Substitutions in a minibinder against the OmpA-like domain of ArfA

The starting design was a helical minibinder of 94 residues, set against the OmpA-like domain of the peptidoglycan-binding protein ArfA from Mycobacterium tuberculosis. All structures and binding outcomes described here were computed predictions, and none was measured.

Target sequence: QSAINAVTGGPIAFGNDGASLIPADYEILNRVADKLKACPDARVTINGYTDNTGSEGINIPLSAQRAKIVADYLVARGVAGDHIATVGLGSVNPIASNATPEGRAKNRRVEIVVN

Starting design: SLSREEKAERLKEILRGFIRDVGEEGLPVDEATARRAEEVVDLIVNTPGLGPRKFLLSVFSTAGVEVDTPETQRLFRKERHPEHFEAIEEVRRQ

Predicted structure:
Amino acid sequence: QSAINAVTGGPIAFGNDGASLIPADYEILNRVADKLKACPDARVTINGYTDNTGSEGINIPLSAQRAKIVADYLVARGVAGDHIATVGLGSVNPIASNATPEGRAKNRRVEIVVN
Amino acid sequence: SLSREEKAERLKEILRGFIRDVGEEGLPVDEATARRAEEVVDLIVNTPGLGPRKFLLSVFSTAGVEVDTPETQRLFRKERHPEHFEAIEEVRRQ
């Protein structure tokens, strides 16, 4: 592995409104928060993504908003805010086909990467 | 090829030039925002799939600049800033 970044907790899905966490997300995020609190030197980057619909000028801010929602939740669970960075990346790095509604739903996500 | 740190520094140099140019063209960025934008470069230097326009949009948006505007759509284009776009593409290929 040449990259030092690794995804932790798996992808965080968003609801139909594009800005709401769903019930399964809370279980994942609680575990991630516990791991981060147990490792006080850990730093993470939260990458937001969209599917490939819409323009980059809309998708990048939307993906940044998603990353912030996740970051705010982790802070509320006791993770130090200065250990968390957020980035909106738009429609890059799809994890499923953008040709199907199911694949697009999977691409509308956040990933938490340990630095 | 270049190290992560060398790529990041090259991209920040290009970013500083781009910020100056778009500021003169109607999208001024204050010093604090420019500093945050440079920090974003460190986070995304090796992120795959970011062509120059997506790279710049991600940097500016994350730094706090509103990017869903006519100004960014007009200014963040290869036709408008070919040297910066080509330079970003070259560094990221390294």

The binder lay across a target helix and the neighboring strand and loop. From its second helix, L43 rested on target A85 and V87, and I44 on V87. In the following binder loop, T47 and L50 covered target L89, with L50 also reaching target V92. In the binder's third helix, R53 and K54 formed salt bridges with target E56, L57 lay against target E56 and I60, and S58 hydrogen-bonded to the backbone of target G88. Binder loop residues V67 and D68 met target P61 and G57, respectively. Each mutant was made from the best design up to that point, called the baseline.

1. The predicted effect of T47V+T62S+R92Y on binding was favorable, and this mutant became the baseline. In the binder's third helix, T62 had only grazed target T86, V87 and G88, whereas S62 hydrogen-bonded to the G88 backbone. Removing the threonine methyl group may have let the hydroxyl approach the strand. Binder V47 kept the contact with target L89, now through a wholly nonpolar side chain, while position 92 in the fifth helix had no lasting target contact in either form. Elsewhere, binder K54 gained packing against target I60, and contacts with target A85, V92 and G57 were lost. The improvement could not be assigned to any one substitution.

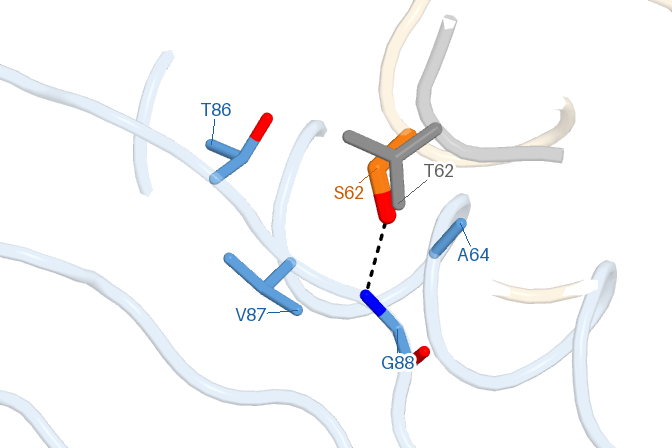
T62S beside target A64, T86, V87 and G88, with the old side chain in gray, the new one in orange and target residues in blue. Only one of the repeated predictions is pictured each time, with dashes for its possible hydrogen bonds; the description keeps to bonds found in a majority of the models.

2. S62I amounted to a large downgrade in predicted binding and was discarded. Where the serine had bonded to the backbone of target G88, isoleucine offered a bulky, branched side chain without a hydroxyl, and the binder could no longer be placed reliably. Crowding and loss of the hydrogen bond were both plausible causes.

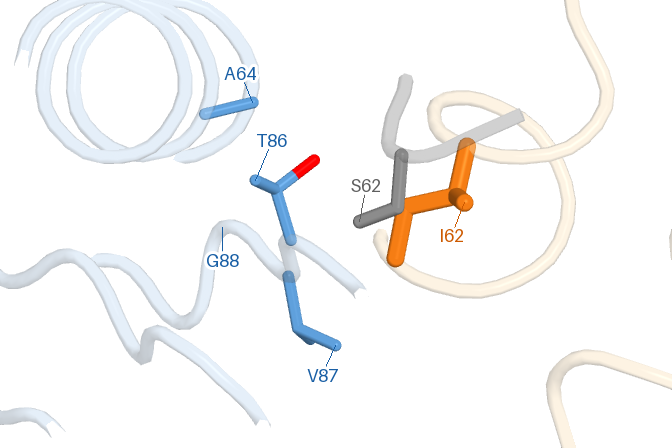
S62I with target A64, T86, V87 and G88.

3. Against the baseline, S58A likely lost on predicted binding, and the serine was retained. Binder S58 had supplied the other hydrogen bond to the backbone of target G88, whereas alanine merely brushed target I60, G88 and L89. New packing elsewhere, on target T45, N93 and V92, did not compensate. Since alanine adds no bulk, the result suggested that the hydroxyl itself mattered.

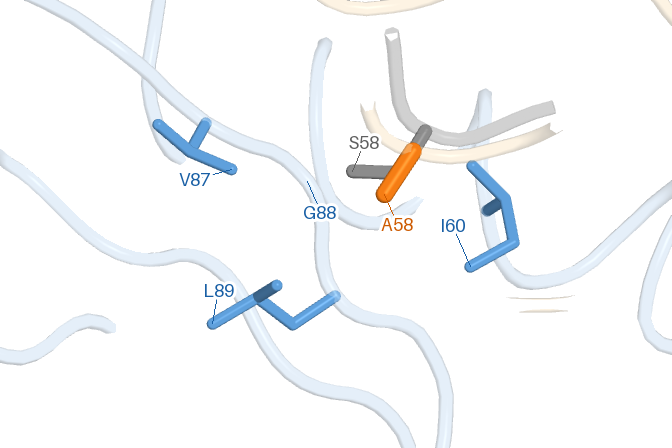
S58A with target I60, V87, G88 and L89.

4. The computed effect of I44M+R53H+S62V on binding was strongly unfavorable, and the baseline stood. Beforehand, binder I44 had rested on target V87 and L89, R53 had paired with target E56, and S62 had bonded to target G88. The mutant had no dependable placement from which to read new contacts. A branched, nonpolar residue at binder position 62 recalled S62I, although the other two substitutions may have contributed.

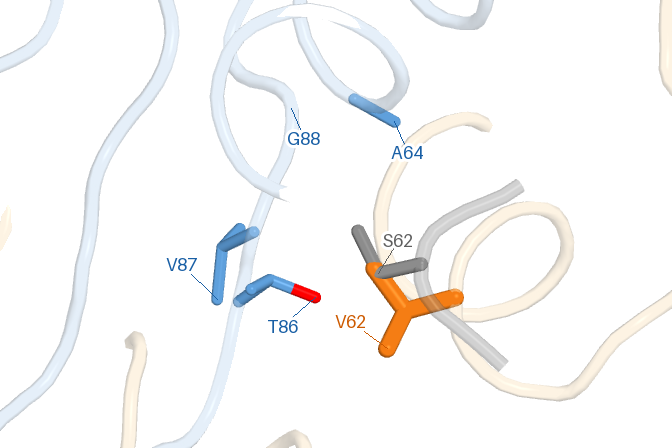
S62V with target A64, T86, V87 and G88.

5. S61M represented a large downgrade in modelled binding and was not kept. In the binder's third helix, S61 had made only glancing contact with target I60, P61 and A64, and methionine packed against all three. Packing also appeared on target T45, L89 and V92, while binder K54 lost its contact with target I60. The contacts did not readily explain so large a loss, though the longer side chain may have disturbed how the two helices fitted together.

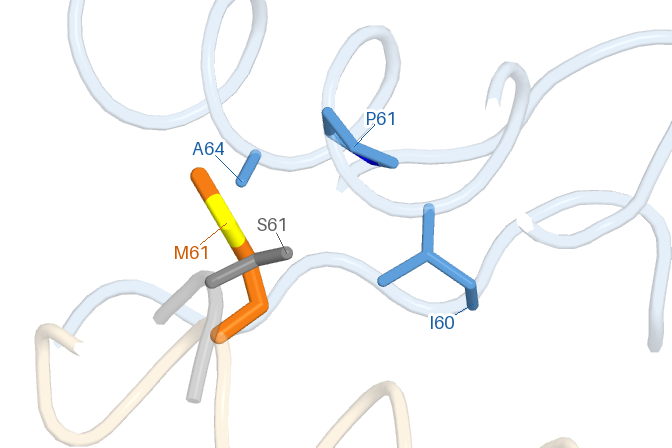
S61M with target I60, P61 and A64.

6. Against the baseline, Q73T likely lost on predicted binding by a wide margin, and it was set aside. From the binder's fourth helix, Q73 had rested on target G57, but threonine made no persistent contact. Glycine leaves an exposed patch of helix backbone, which the shorter side chain probably could not reach. Contacts also shifted elsewhere, with binder K54 moving from target I60 to V92.

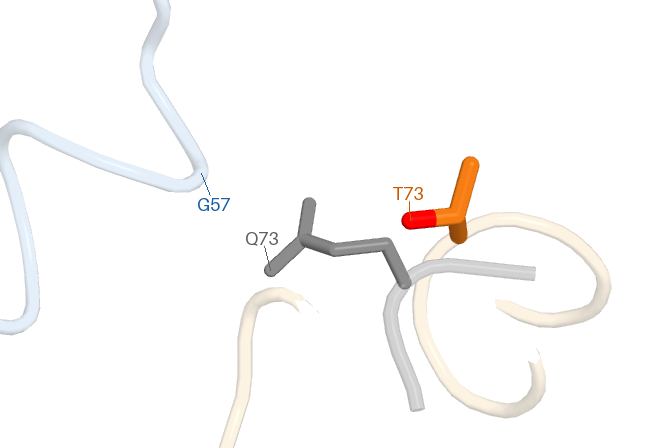
Q73T with target G57.

7. The predicted effect of Q73L on binding was favorable, and it was carried forward. Like glutamine, leucine lay against target G57, and no other contact changed. It probably preserved the reach that threonine lacked while covering the glycine with a more hydrophobic surface. Its greater preference for helices may also have helped.

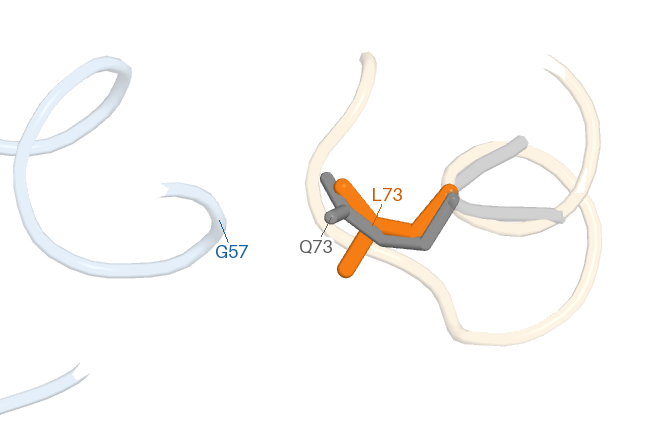
Q73L with target G57.

8. G17E amounted to a roughly neutral substitution for predicted binding and was not adopted. This position in the binder's first helix had no lasting contact with the target as either glycine or glutamate, consistent with its tolerance of added size and charge.

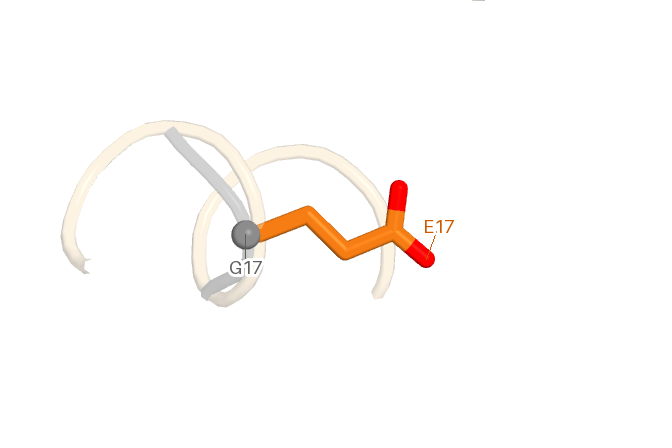
G17E, with no target residue near enough to be drawn.

9. Against the baseline, P48A+K54G likely won on predicted binding, and both substitutions were kept. Binder K54 had lain against target E56 and I60, whereas G54 hydrogen-bonded to E56 through its own backbone. Removing the side chain may have given the glutamate access to the main chain near the start of the third helix. The salt bridge from binder R53 to target E56 disappeared. In the binder loop, P48 had skimmed target V92 and N93, and A48 skimmed only V92. The new backbone bond was a plausible source of the gain, but neither substitution was tested alone.

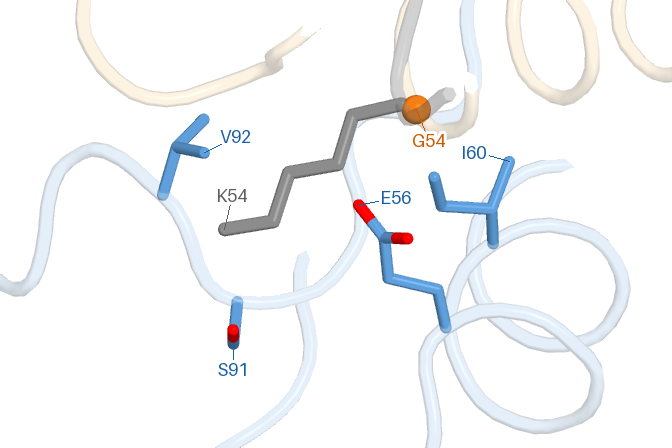
K54G with target E56, I60, S91 and V92.

10. The modelled effect of G17A+A32E+G54Q on binding was strongly unfavorable, leaving the baseline unchanged. Binder positions 17 and 32, in the first and second helices, made no stable target contact before or after. Binder Q54 still hydrogen-bonded to target E56 and packed against target E56 and I60, but the backbone bond made by glycine was gone. The salt bridge from binder R53 returned, while binder I44 slid from target L89 to V87 and binder L50 left target V92. A long side chain at position 54 may have altered the seating of the binder, although effects of the other substitutions could not be excluded.

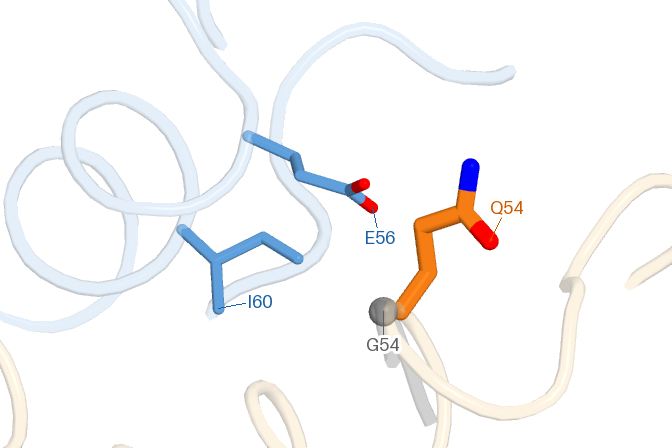
G54Q with target E56 and I60.

11. G49L+S58M+S62L represented a large downgrade in expected binding and was discarded. Binder G49 had lightly touched target V92 from the loop, and both serines had bonded to the backbone of target G88. With all three enlarged, the binder's position became too uncertain to interpret. Replacing both hydroxyl-bearing residues was a likely cause, though the contribution of G49L remained unknown.

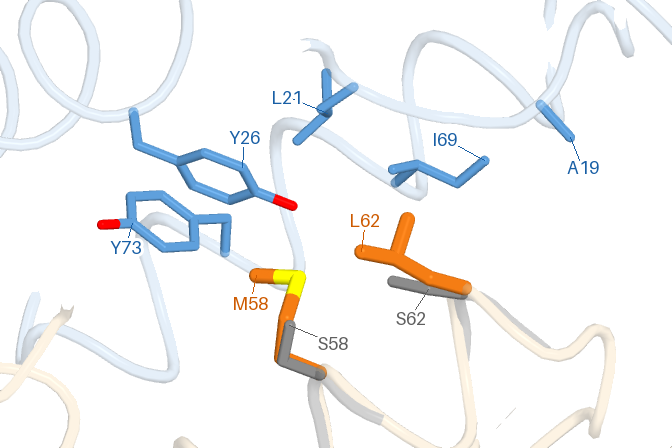
S62L and S58M, with the old binder laid onto the new pose and target A19, L21, Y26, I69 and Y73 drawn.

12. Against the baseline, S62L alone likely lost heavily on predicted binding and was not retained. It removed the hydroxyl that had bonded to target G88, and again no reliable arrangement emerged. Leucine, unlike isoleucine and valine, does not branch at the beta carbon, so the difficulty at binder position 62 seemed to extend to larger nonpolar side chains more generally.

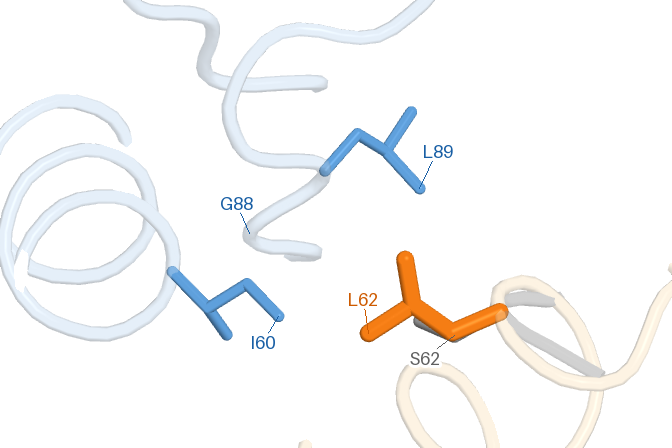
S62L, with the old binder superimposed on the new pose and target I60, G88 and L89 drawn.

13. The predicted effect of A37M+L43P+A48P on binding was unfavorable, and the baseline stood. Binder position 37 had no steady contact with the target in either form, P43 touched target V87 as leucine had, and the restored P48 grazed target V92 and N93. The backbone bond from binder G54 to target E56 gave way to the R53 salt bridge, and binder I44 and L50 changed packing partners. Proline at position 43 may have distorted the second helix, or proline at 48 may have constrained the loop; this mutant did not separate those possibilities.

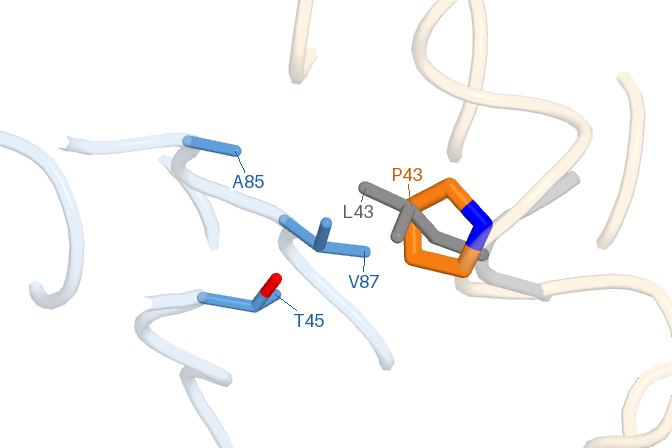
L43P with target T45, A85 and V87.

14. S58L amounted to a large downgrade in computed binding and was rejected. The serine had bonded to the backbone of target G88, and with leucine in its place no trustworthy complex was obtained. Alanine had cost less at this binder position, on an earlier baseline, suggesting that bulk added a penalty beyond the missing hydroxyl.

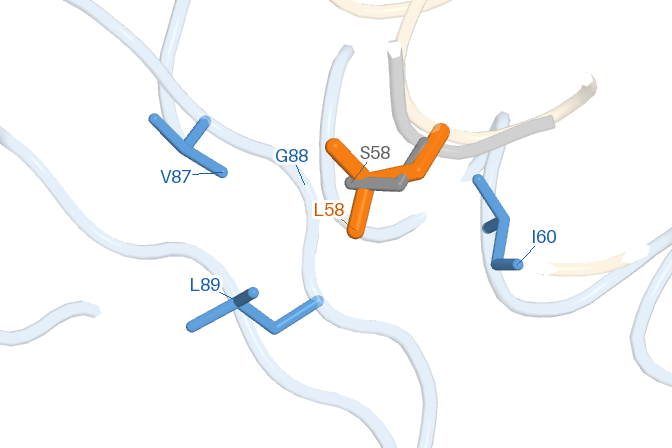
S58L with target I60, V87, G88 and L89.

The best design overall was mutant 9, which carried T47V+P48A+K54G+T62S+Q73L+R92Y. Its predicted binding was far better than that of the starting design, and its interface was modelled with confidence.

Final design: SLSREEKAERLKEILRGFIRDVGEEGLPVDEATARRAEEVVDLIVNVAGLGPRGFLLSVFSSAGVEVDTPETLRLFRKERHPEHFEAIEEVYRQ

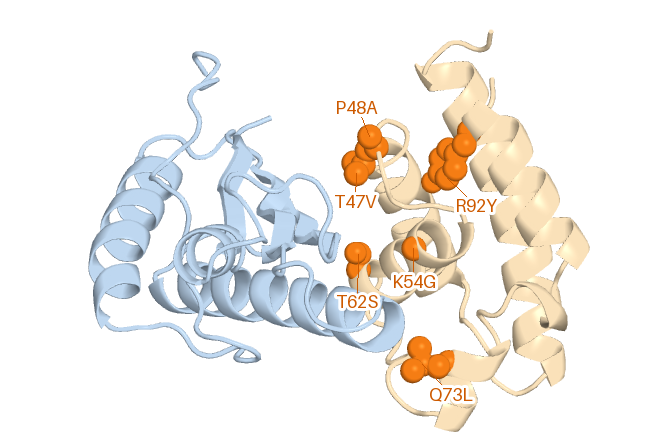
The whole final complex, with the target in pale blue, the binder in pale orange and side chains that differ from the start as orange spheres.

Taken together, the predictions favored serines at binder positions 58 and 62, small enough to approach target G88 and able to hydrogen-bond to its backbone. Around them, the preferred design had nonpolar packing: binder L43 on target V87, I44 and V47 on target L89, L50 on target V92, and L57 on target E56 and I60. Along the target helix, binder D68 met target P61, and leucine was the best residue tried at binder position 73 for covering target G57. Glycine at binder position 54, offering its backbone to target E56, appeared preferable to a long side chain and the R53 salt bridge, although that evidence came only from combined substitutions. The predictions disfavored larger nonpolar residues at binder positions 58, 61 and 62, loss of the hydroxyl at 58, threonine at 73 and, less certainly, proline at 43 or 48.